Mutating an antibody Fv against a surface-adhesin protein E-like domain

A lysine on one strand of the target, a Surface-adhesin protein E-like domain-containing protein from Betaproteobacteria, lay where the antibody's heavy and light chains met, and it touched both.

The target sequence was: MKKLNLFLTLIFISSSVYAERIKIWESDTSEHFIKSDTVKYKGKLVTFWLLTNNYLPDESGHLSYKQKIEIDCSYDQLRMLAQIGYQQAMGSGTSTRFRKTYEEWAEITPESLGGELYKYLCTKKIK

The starting Fv was: VH: QVQLQESGAGLVKPSETLSLTCGVAGGSISSAFWSWIRQPPGKGLEWIGEINASGSANYNPSLKSRVTISVDTSKSQFSLKLSSVTAADTAVYYCARRPLREGRHREIDYWGQGTLVTVSS VL: DIQMTQSPSILSASVGDRVTITCRASQSIYRALAWYQQKPGKAPTLVIYDASTLQSGVPSRFSGTESGTEFTLTISSLQPDDFATYYCQQLLANSYTFGQGTKLEIK

Every structure and outcome described here was computed from models of the interface, and none was measured. Residues are numbered sequentially along each chain.

That lysine, target K23, formed a salt bridge with heavy E50 and a hydrogen bond with light Y96. Nearby, target E26 paired with heavy R98. Target Y55 rested against the first two heavy-chain loops, while target S16 to A19 ran along the light chain. Each variant was compared with the parent sequence, meaning the best design up to that point.

Once heavy S56Y was adopted in CDR-H2, the Fv was predicted to bind more tightly. The serine had rested only against target Y55. The tyrosine kept that contact, reached target E31, N53 and N54, and hydrogen-bonded to E31 and N53. Its long ring and polar tip probably suited this mixed surface. Elsewhere, heavy S54 met target L56, although heavy E50 came near the like-charged target E31 and light Q27 lost its hydrogen bond to target Y120. The mutation entered the parent sequence.

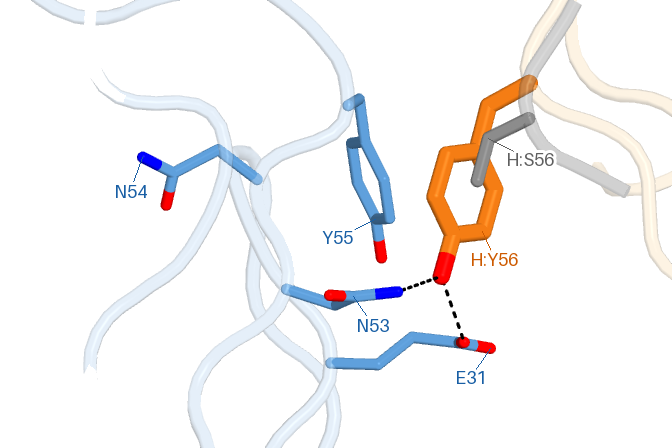
Heavy S56Y is shown with the old side chain in gray, the new one in orange, and target E31, N53, N54 and Y55 in blue. Dashes in these pictures mark polar contacts in a single prediction; the text counts only contacts that most of the models share.

With light L92Y included in CDR-L3, the Fv was expected to underperform the parent sequence. Both residues lay against target I22 and shared a backbone hydrogen bond with target K23. The tyrosine also reached target Y120, but light D1 lost its backbone bond to target Y18. The larger ring may have disturbed the light chain's seating, and leucine stayed.

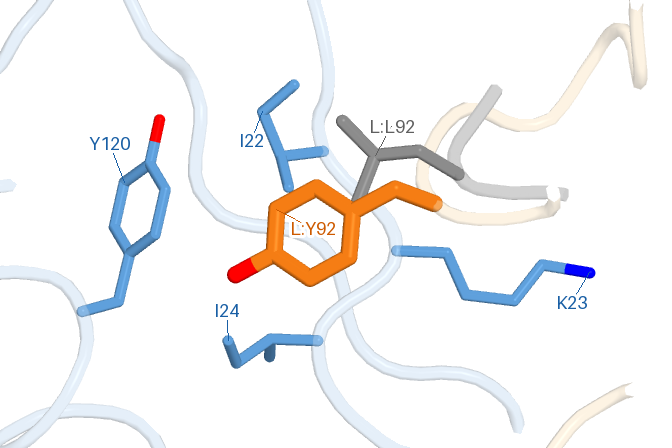
Light L92Y is shown beside target I22, K23, I24 and Y120.

Heavy R98H with light Y30E was worth a look, because the pair greatly impaired predicted binding. In CDR-H3, the arginine had made a salt bridge with target E26, despite lying near the positive target K23. In CDR-L1, the tyrosine had leaned on target Y120. The variant could not be placed reliably and was dropped. A shorter, mostly neutral histidine would probably forfeit the salt bridge, but neither mutation was tested alone.

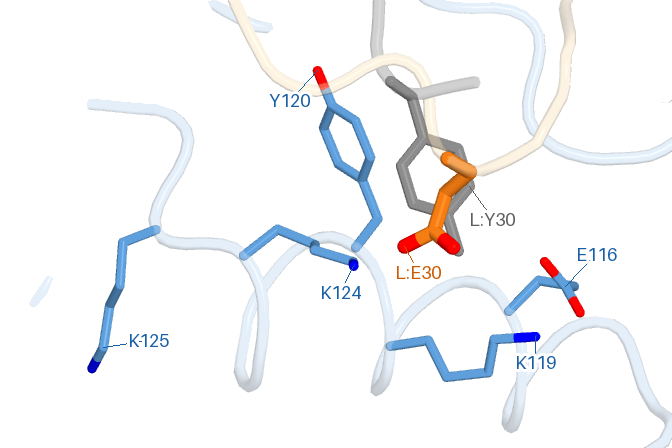
Light Y30E is shown with target E116, K119, Y120, K124 and K125.

Heavy N52Y, placed in CDR-H2 of the parent sequence, seemed strongly unfavorable to modelled binding. The asparagine had only grazed target Y55, and the variant had no dependable binding geometry. So faint a contact did not explain the loss. Asparagine was retained.

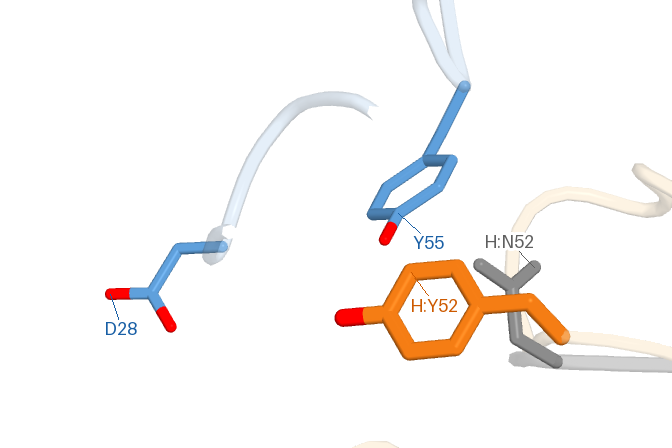
Heavy N52Y is overlaid on the parent's pose, near target D28 and Y55.

Once heavy N52L and light Q27K were introduced together, the Fv was predicted to bind far more loosely. Light Q27, in CDR-L1, had lain against target Y18 and hydrogen-bonded to the backbone of target A19, whereas heavy N52 had just brushed target Y55. Losing either amide could have mattered, but the model was too uncertain to show new contacts. Neither mutation was kept.

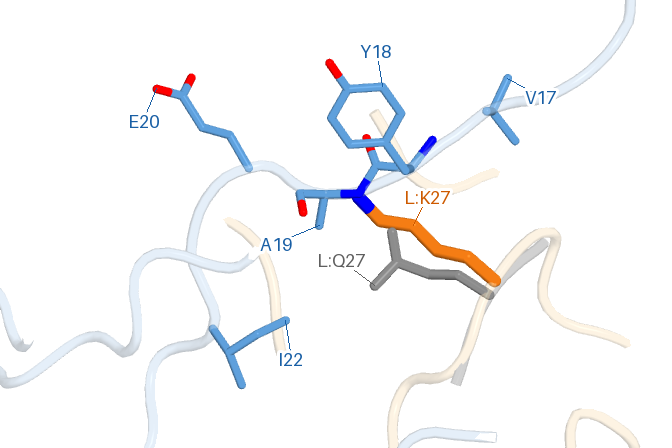
Light Q27K is overlaid on the parent's pose, beside target V17, Y18, A19, E20 and I22.

With heavy H105T and light Y96W included, the Fv was expected to outbind the parent sequence. In CDR-H3, the histidine had made no lasting contact, and the threonine lightly touched target K23 and E26. In CDR-L3, the tyrosine's hydrogen bond to target K23 gave way to packing by tryptophan, whose broad ring can suit a lysine's long chain and charge.

Elsewhere, heavy E50 no longer crowded target E31, but hydrogen bonds from heavy N58 to target E31 and from heavy R106 to the target K23 backbone disappeared. Light R31 also approached the like-charged target K119. The gain could not be assigned to either mutation, and both were carried forward.

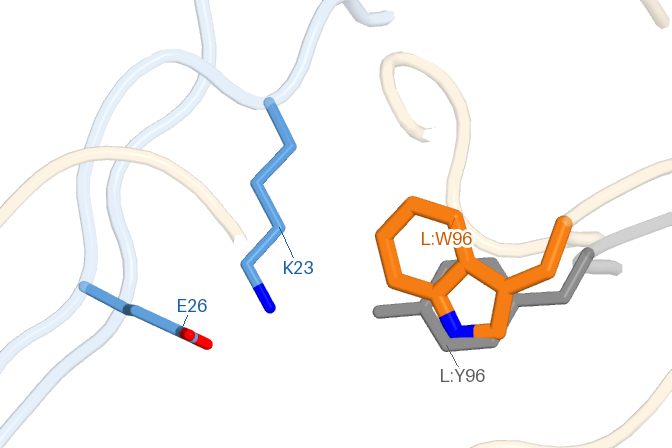
Light Y96W is shown with target K23 and E26.

Heavy N52Y with heavy T105P merited a look, because it sharply weakened computed binding. The old residues had only skimmed the target, at Y55 and at K23 and E26 respectively, and no trustworthy complex emerged. Proline may have constrained CDR-H3, but N52Y had already been very damaging alone. The pair was set aside.

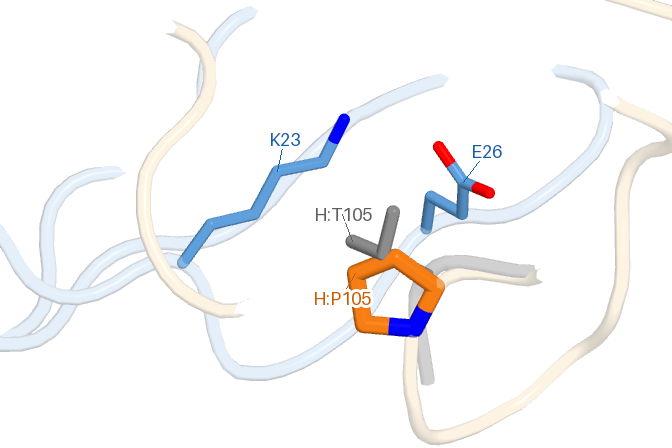
Heavy T105P is overlaid on the parent's pose, near target K23 and E26.

Heavy G103F, placed in CDR-H3, appeared highly unfavorable to predicted binding. The glycine's backbone hydrogen bond to target E26 survived, and the new ring settled against target W25, but heavy E102 lost its own packing there. The phenylalanine may have displaced its neighbor or strained a turn suited to glycine, so an added contact was no guarantee of improvement. Glycine stayed.

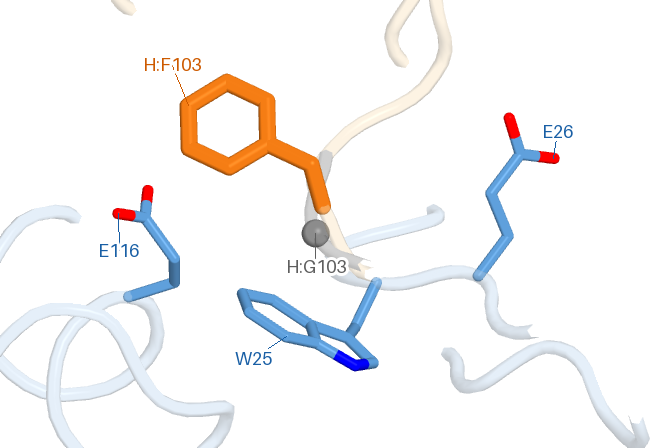
Heavy G103F is shown with target W25, E26 and E116.

Once heavy N52G was introduced, the Fv was predicted to bind much more loosely, and it was not kept. The light touch on target Y55 gave way to an uncertain placement. Since removing the side chain fared as badly as enlarging it, crowding alone was an unlikely explanation. The asparagine may instead have supported the shape of CDR-H2.

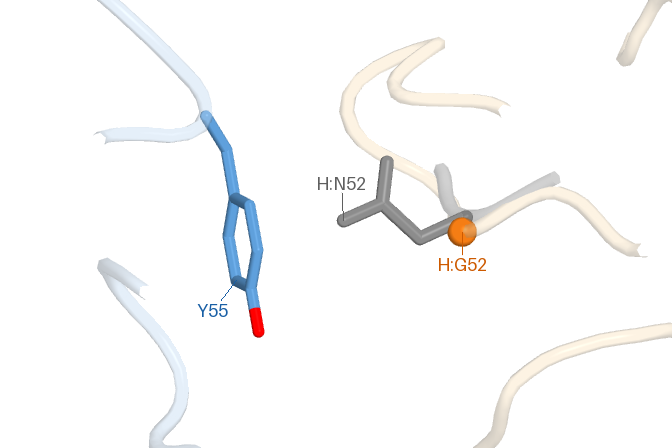
Heavy N52G is overlaid on the parent's pose, next to target Y55.

With heavy F33G included in CDR-H1, the Fv was expected to fall far short of the parent sequence. The phenylalanine had pressed against target Y55, while glycine held no steady contact. The binder shifted, separating heavy S54 from target L56 and light W96 from target K23. The ring, which was retained, probably helped position both chains.

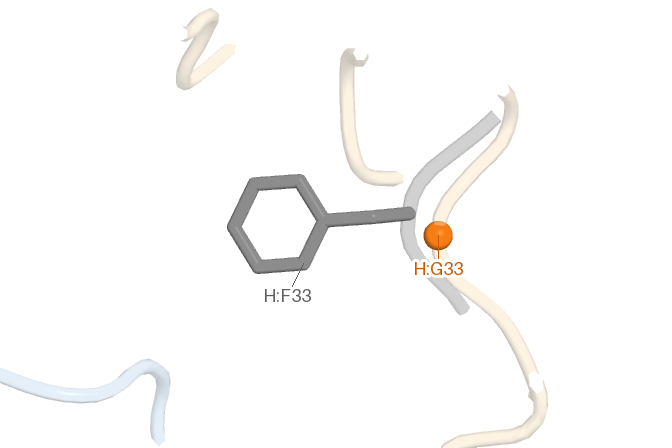
Heavy F33G is shown with the old binder laid onto the new pose, where no target residue is close enough to be drawn.

Heavy N52Y alone came up for another look, now in the parent carrying heavy T105 and light W96, and it again severely impaired predicted binding. The asparagine's glancing contact with target Y55 was replaced by no reliable arrangement. The intervening mutations had evidently not made tyrosine acceptable, and the parent stood.

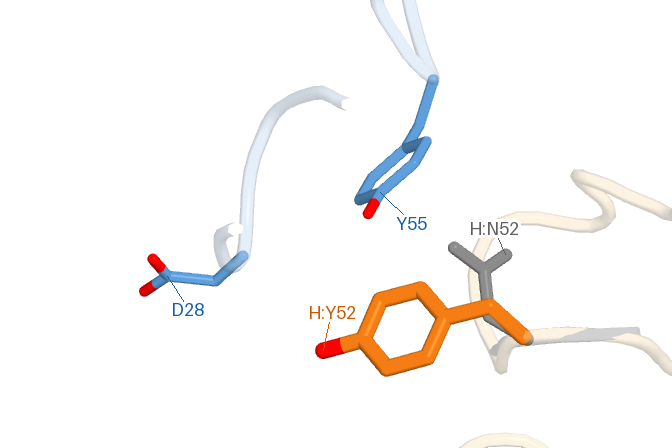
Heavy N52Y is overlaid on the updated parent's pose, near target D28 and Y55.

Heavy N52Y and heavy T105G, placed together in the parent sequence, seemed very unfavorable to modelled binding. The fate of the faint contacts with target Y55, K23 and E26 could not be read from the uncertain complex. Any flexibility that glycine gave CDR-H3 did not rescue N52Y, and both mutations were discarded.

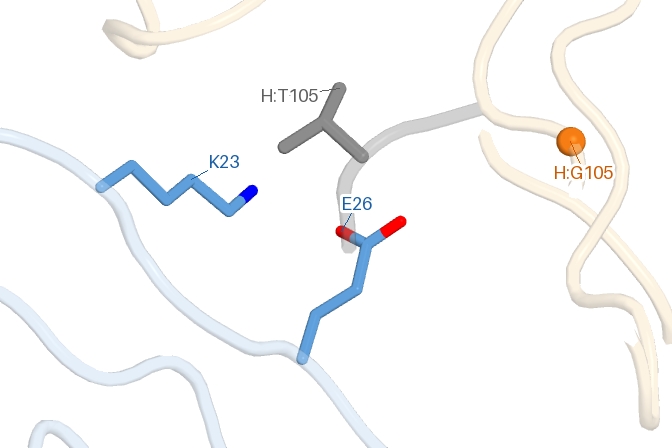
Heavy T105G is overlaid on the parent's pose, beside target K23 and E26.

Once heavy T105D was introduced, the Fv was predicted to bind far more weakly. Threonine had brushed target K23 and E26, whereas aspartate brushed only E26. Heavy R106 regained its packing and backbone hydrogen bond at target K23, but that did not compensate. Putting a negative charge near the acidic E26 was a plausible cost, and threonine stayed.

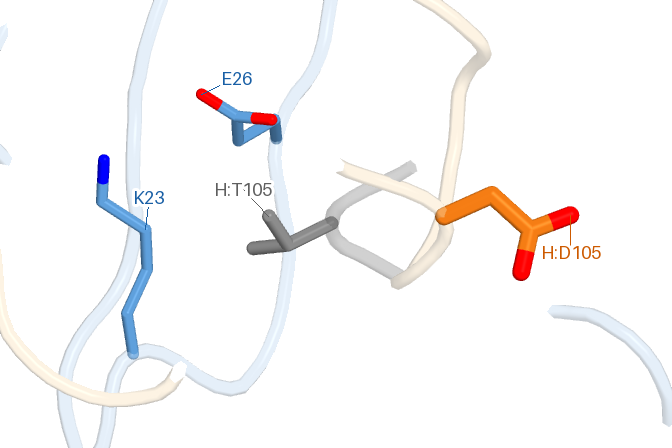
Heavy T105D is shown with target K23 and E26.

With light A93G included in CDR-L3, the Fv was expected to outbind the parent sequence. Alanine had grazed target A19 and R21, and glycine did the same while also just reaching target K23. These contacts hardly explained the gain, though removing the methyl group may have let the loop settle more comfortably against the strand. The mutation joined the parent sequence.

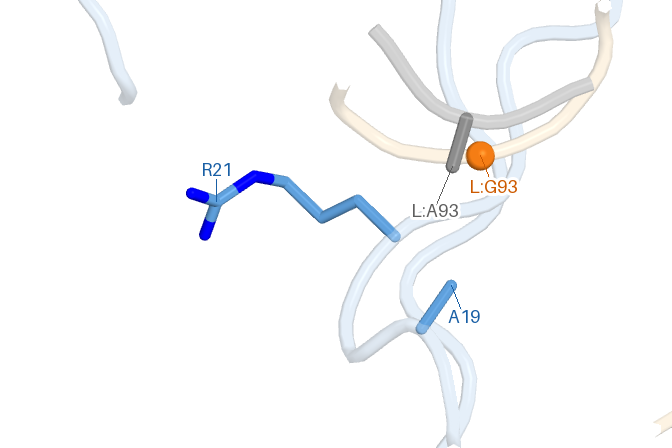
Light A93G is shown beside target A19 and R21.

Heavy E102A, in CDR-H3, deserved a look because it reduced computed binding. Glutamate had hydrogen-bonded to target W25 and lain against both W25 and S27. Alanine kept only the W25 packing, and light E66 also lost a salt bridge with target K124. The glutamate's reach and polar end probably both counted, and it was retained.

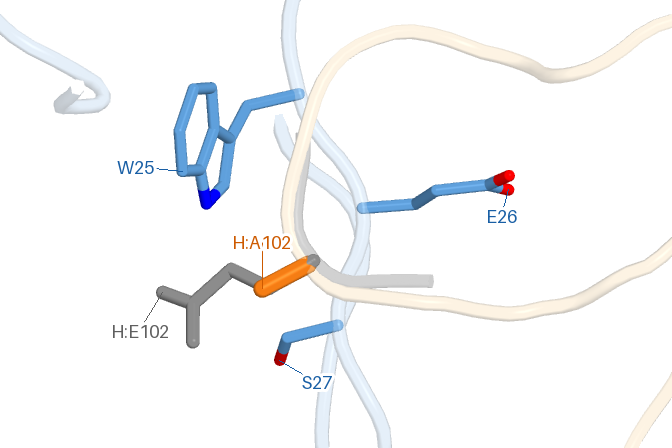
Heavy E102A is shown with target W25, E26 and S27.

Heavy N58R, placed in CDR-H2, appeared strongly unfavorable to predicted binding and was dropped. Asparagine had scarcely touched target E31. Although arginine could in principle pair with that glutamate, the variant gave no credible complex. Its bulk, or its charge near target K23, may have interfered.

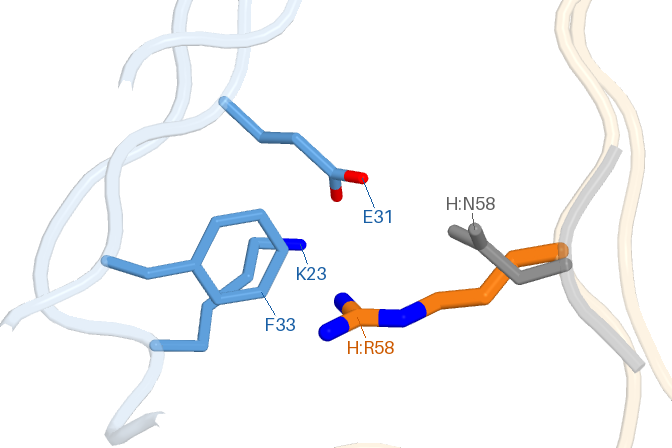
Heavy N58R is overlaid on the parent's pose, near target K23, E31 and F33.

Once light T53K and light N94G were introduced, the Fv was predicted to bind far more loosely. The CDR-L2 threonine had made no stable contact, and the CDR-L3 asparagine had only skimmed target A19, E20 and R21. The variant's position was unresolved, so the contacts neither explained the loss nor singled out a mutation. Neither was kept.

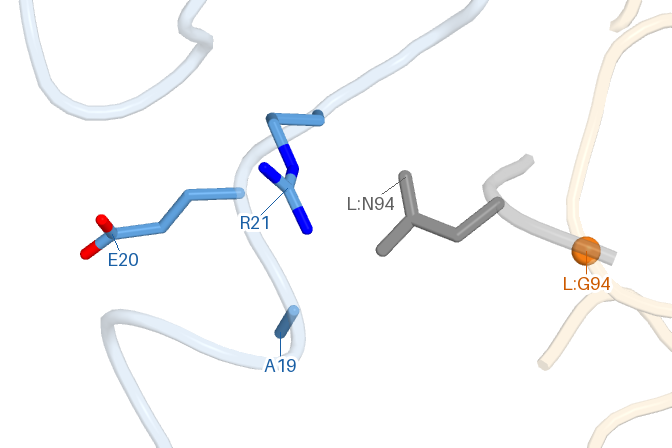
Light N94G is shown with target A19, E20 and R21.

The best design overall carried heavy S56Y and H105T with light A93G and Y96W. It was predicted to bind far better than the starting Fv, and its interface was modelled with confidence.

Its sequence was: VH: QVQLQESGAGLVKPSETLSLTCGVAGGSISSAFWSWIRQPPGKGLEWIGEINASGYANYNPSLKSRVTISVDTSKSQFSLKLSSVTAADTAVYYCARRPLREGRTREIDYWGQGTLVTVSS VL: DIQMTQSPSILSASVGDRVTITCRASQSIYRALAWYQQKPGKAPTLVIYDASTLQSGVPSRFSGTESGTEFTLTISSLQPDDFATYYCQQLLGNSWTFGQGTKLEIK

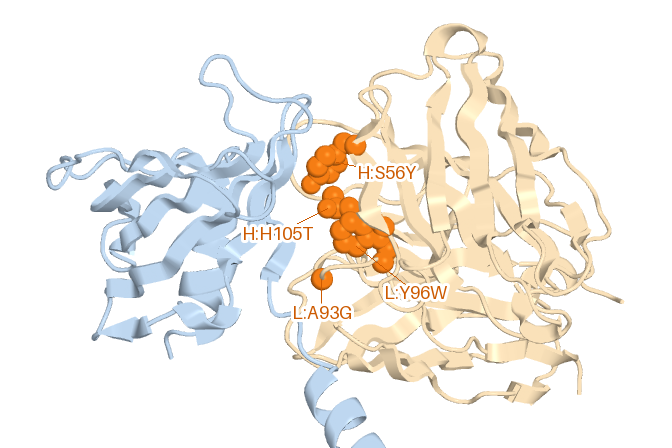
The final complex is shown with the target in pale blue, the binder in pale orange, and the side chains that differ from the start as orange spheres.

In the heavy chain, the predictions favored aromatic rings around target Y55: phenylalanine at 33, and at 56 a tyrosine that also hydrogen-bonded to target E31 and N53. Along target W25 to S27, they favored glutamate at heavy 102 and glycine at heavy 103, with heavy R98 remaining paired to target E26. Around target K23, they favored leucine at light 92, glycine at light 93, and tryptophan at light 96 together with threonine at heavy 105. The light chain's first residues and CDR-L1 held target S16 to A19, and heavy R104 paired with target E116, although no variant isolated their contributions.

The predictions argued against aromatic bulk at heavy 103 or light 92, aspartate at heavy 105, arginine at heavy 58, and trimming heavy F33 or E102. They also favored leaving heavy N52 alone: it hardly touched the target, yet every variant that replaced it was predicted to bind far worse.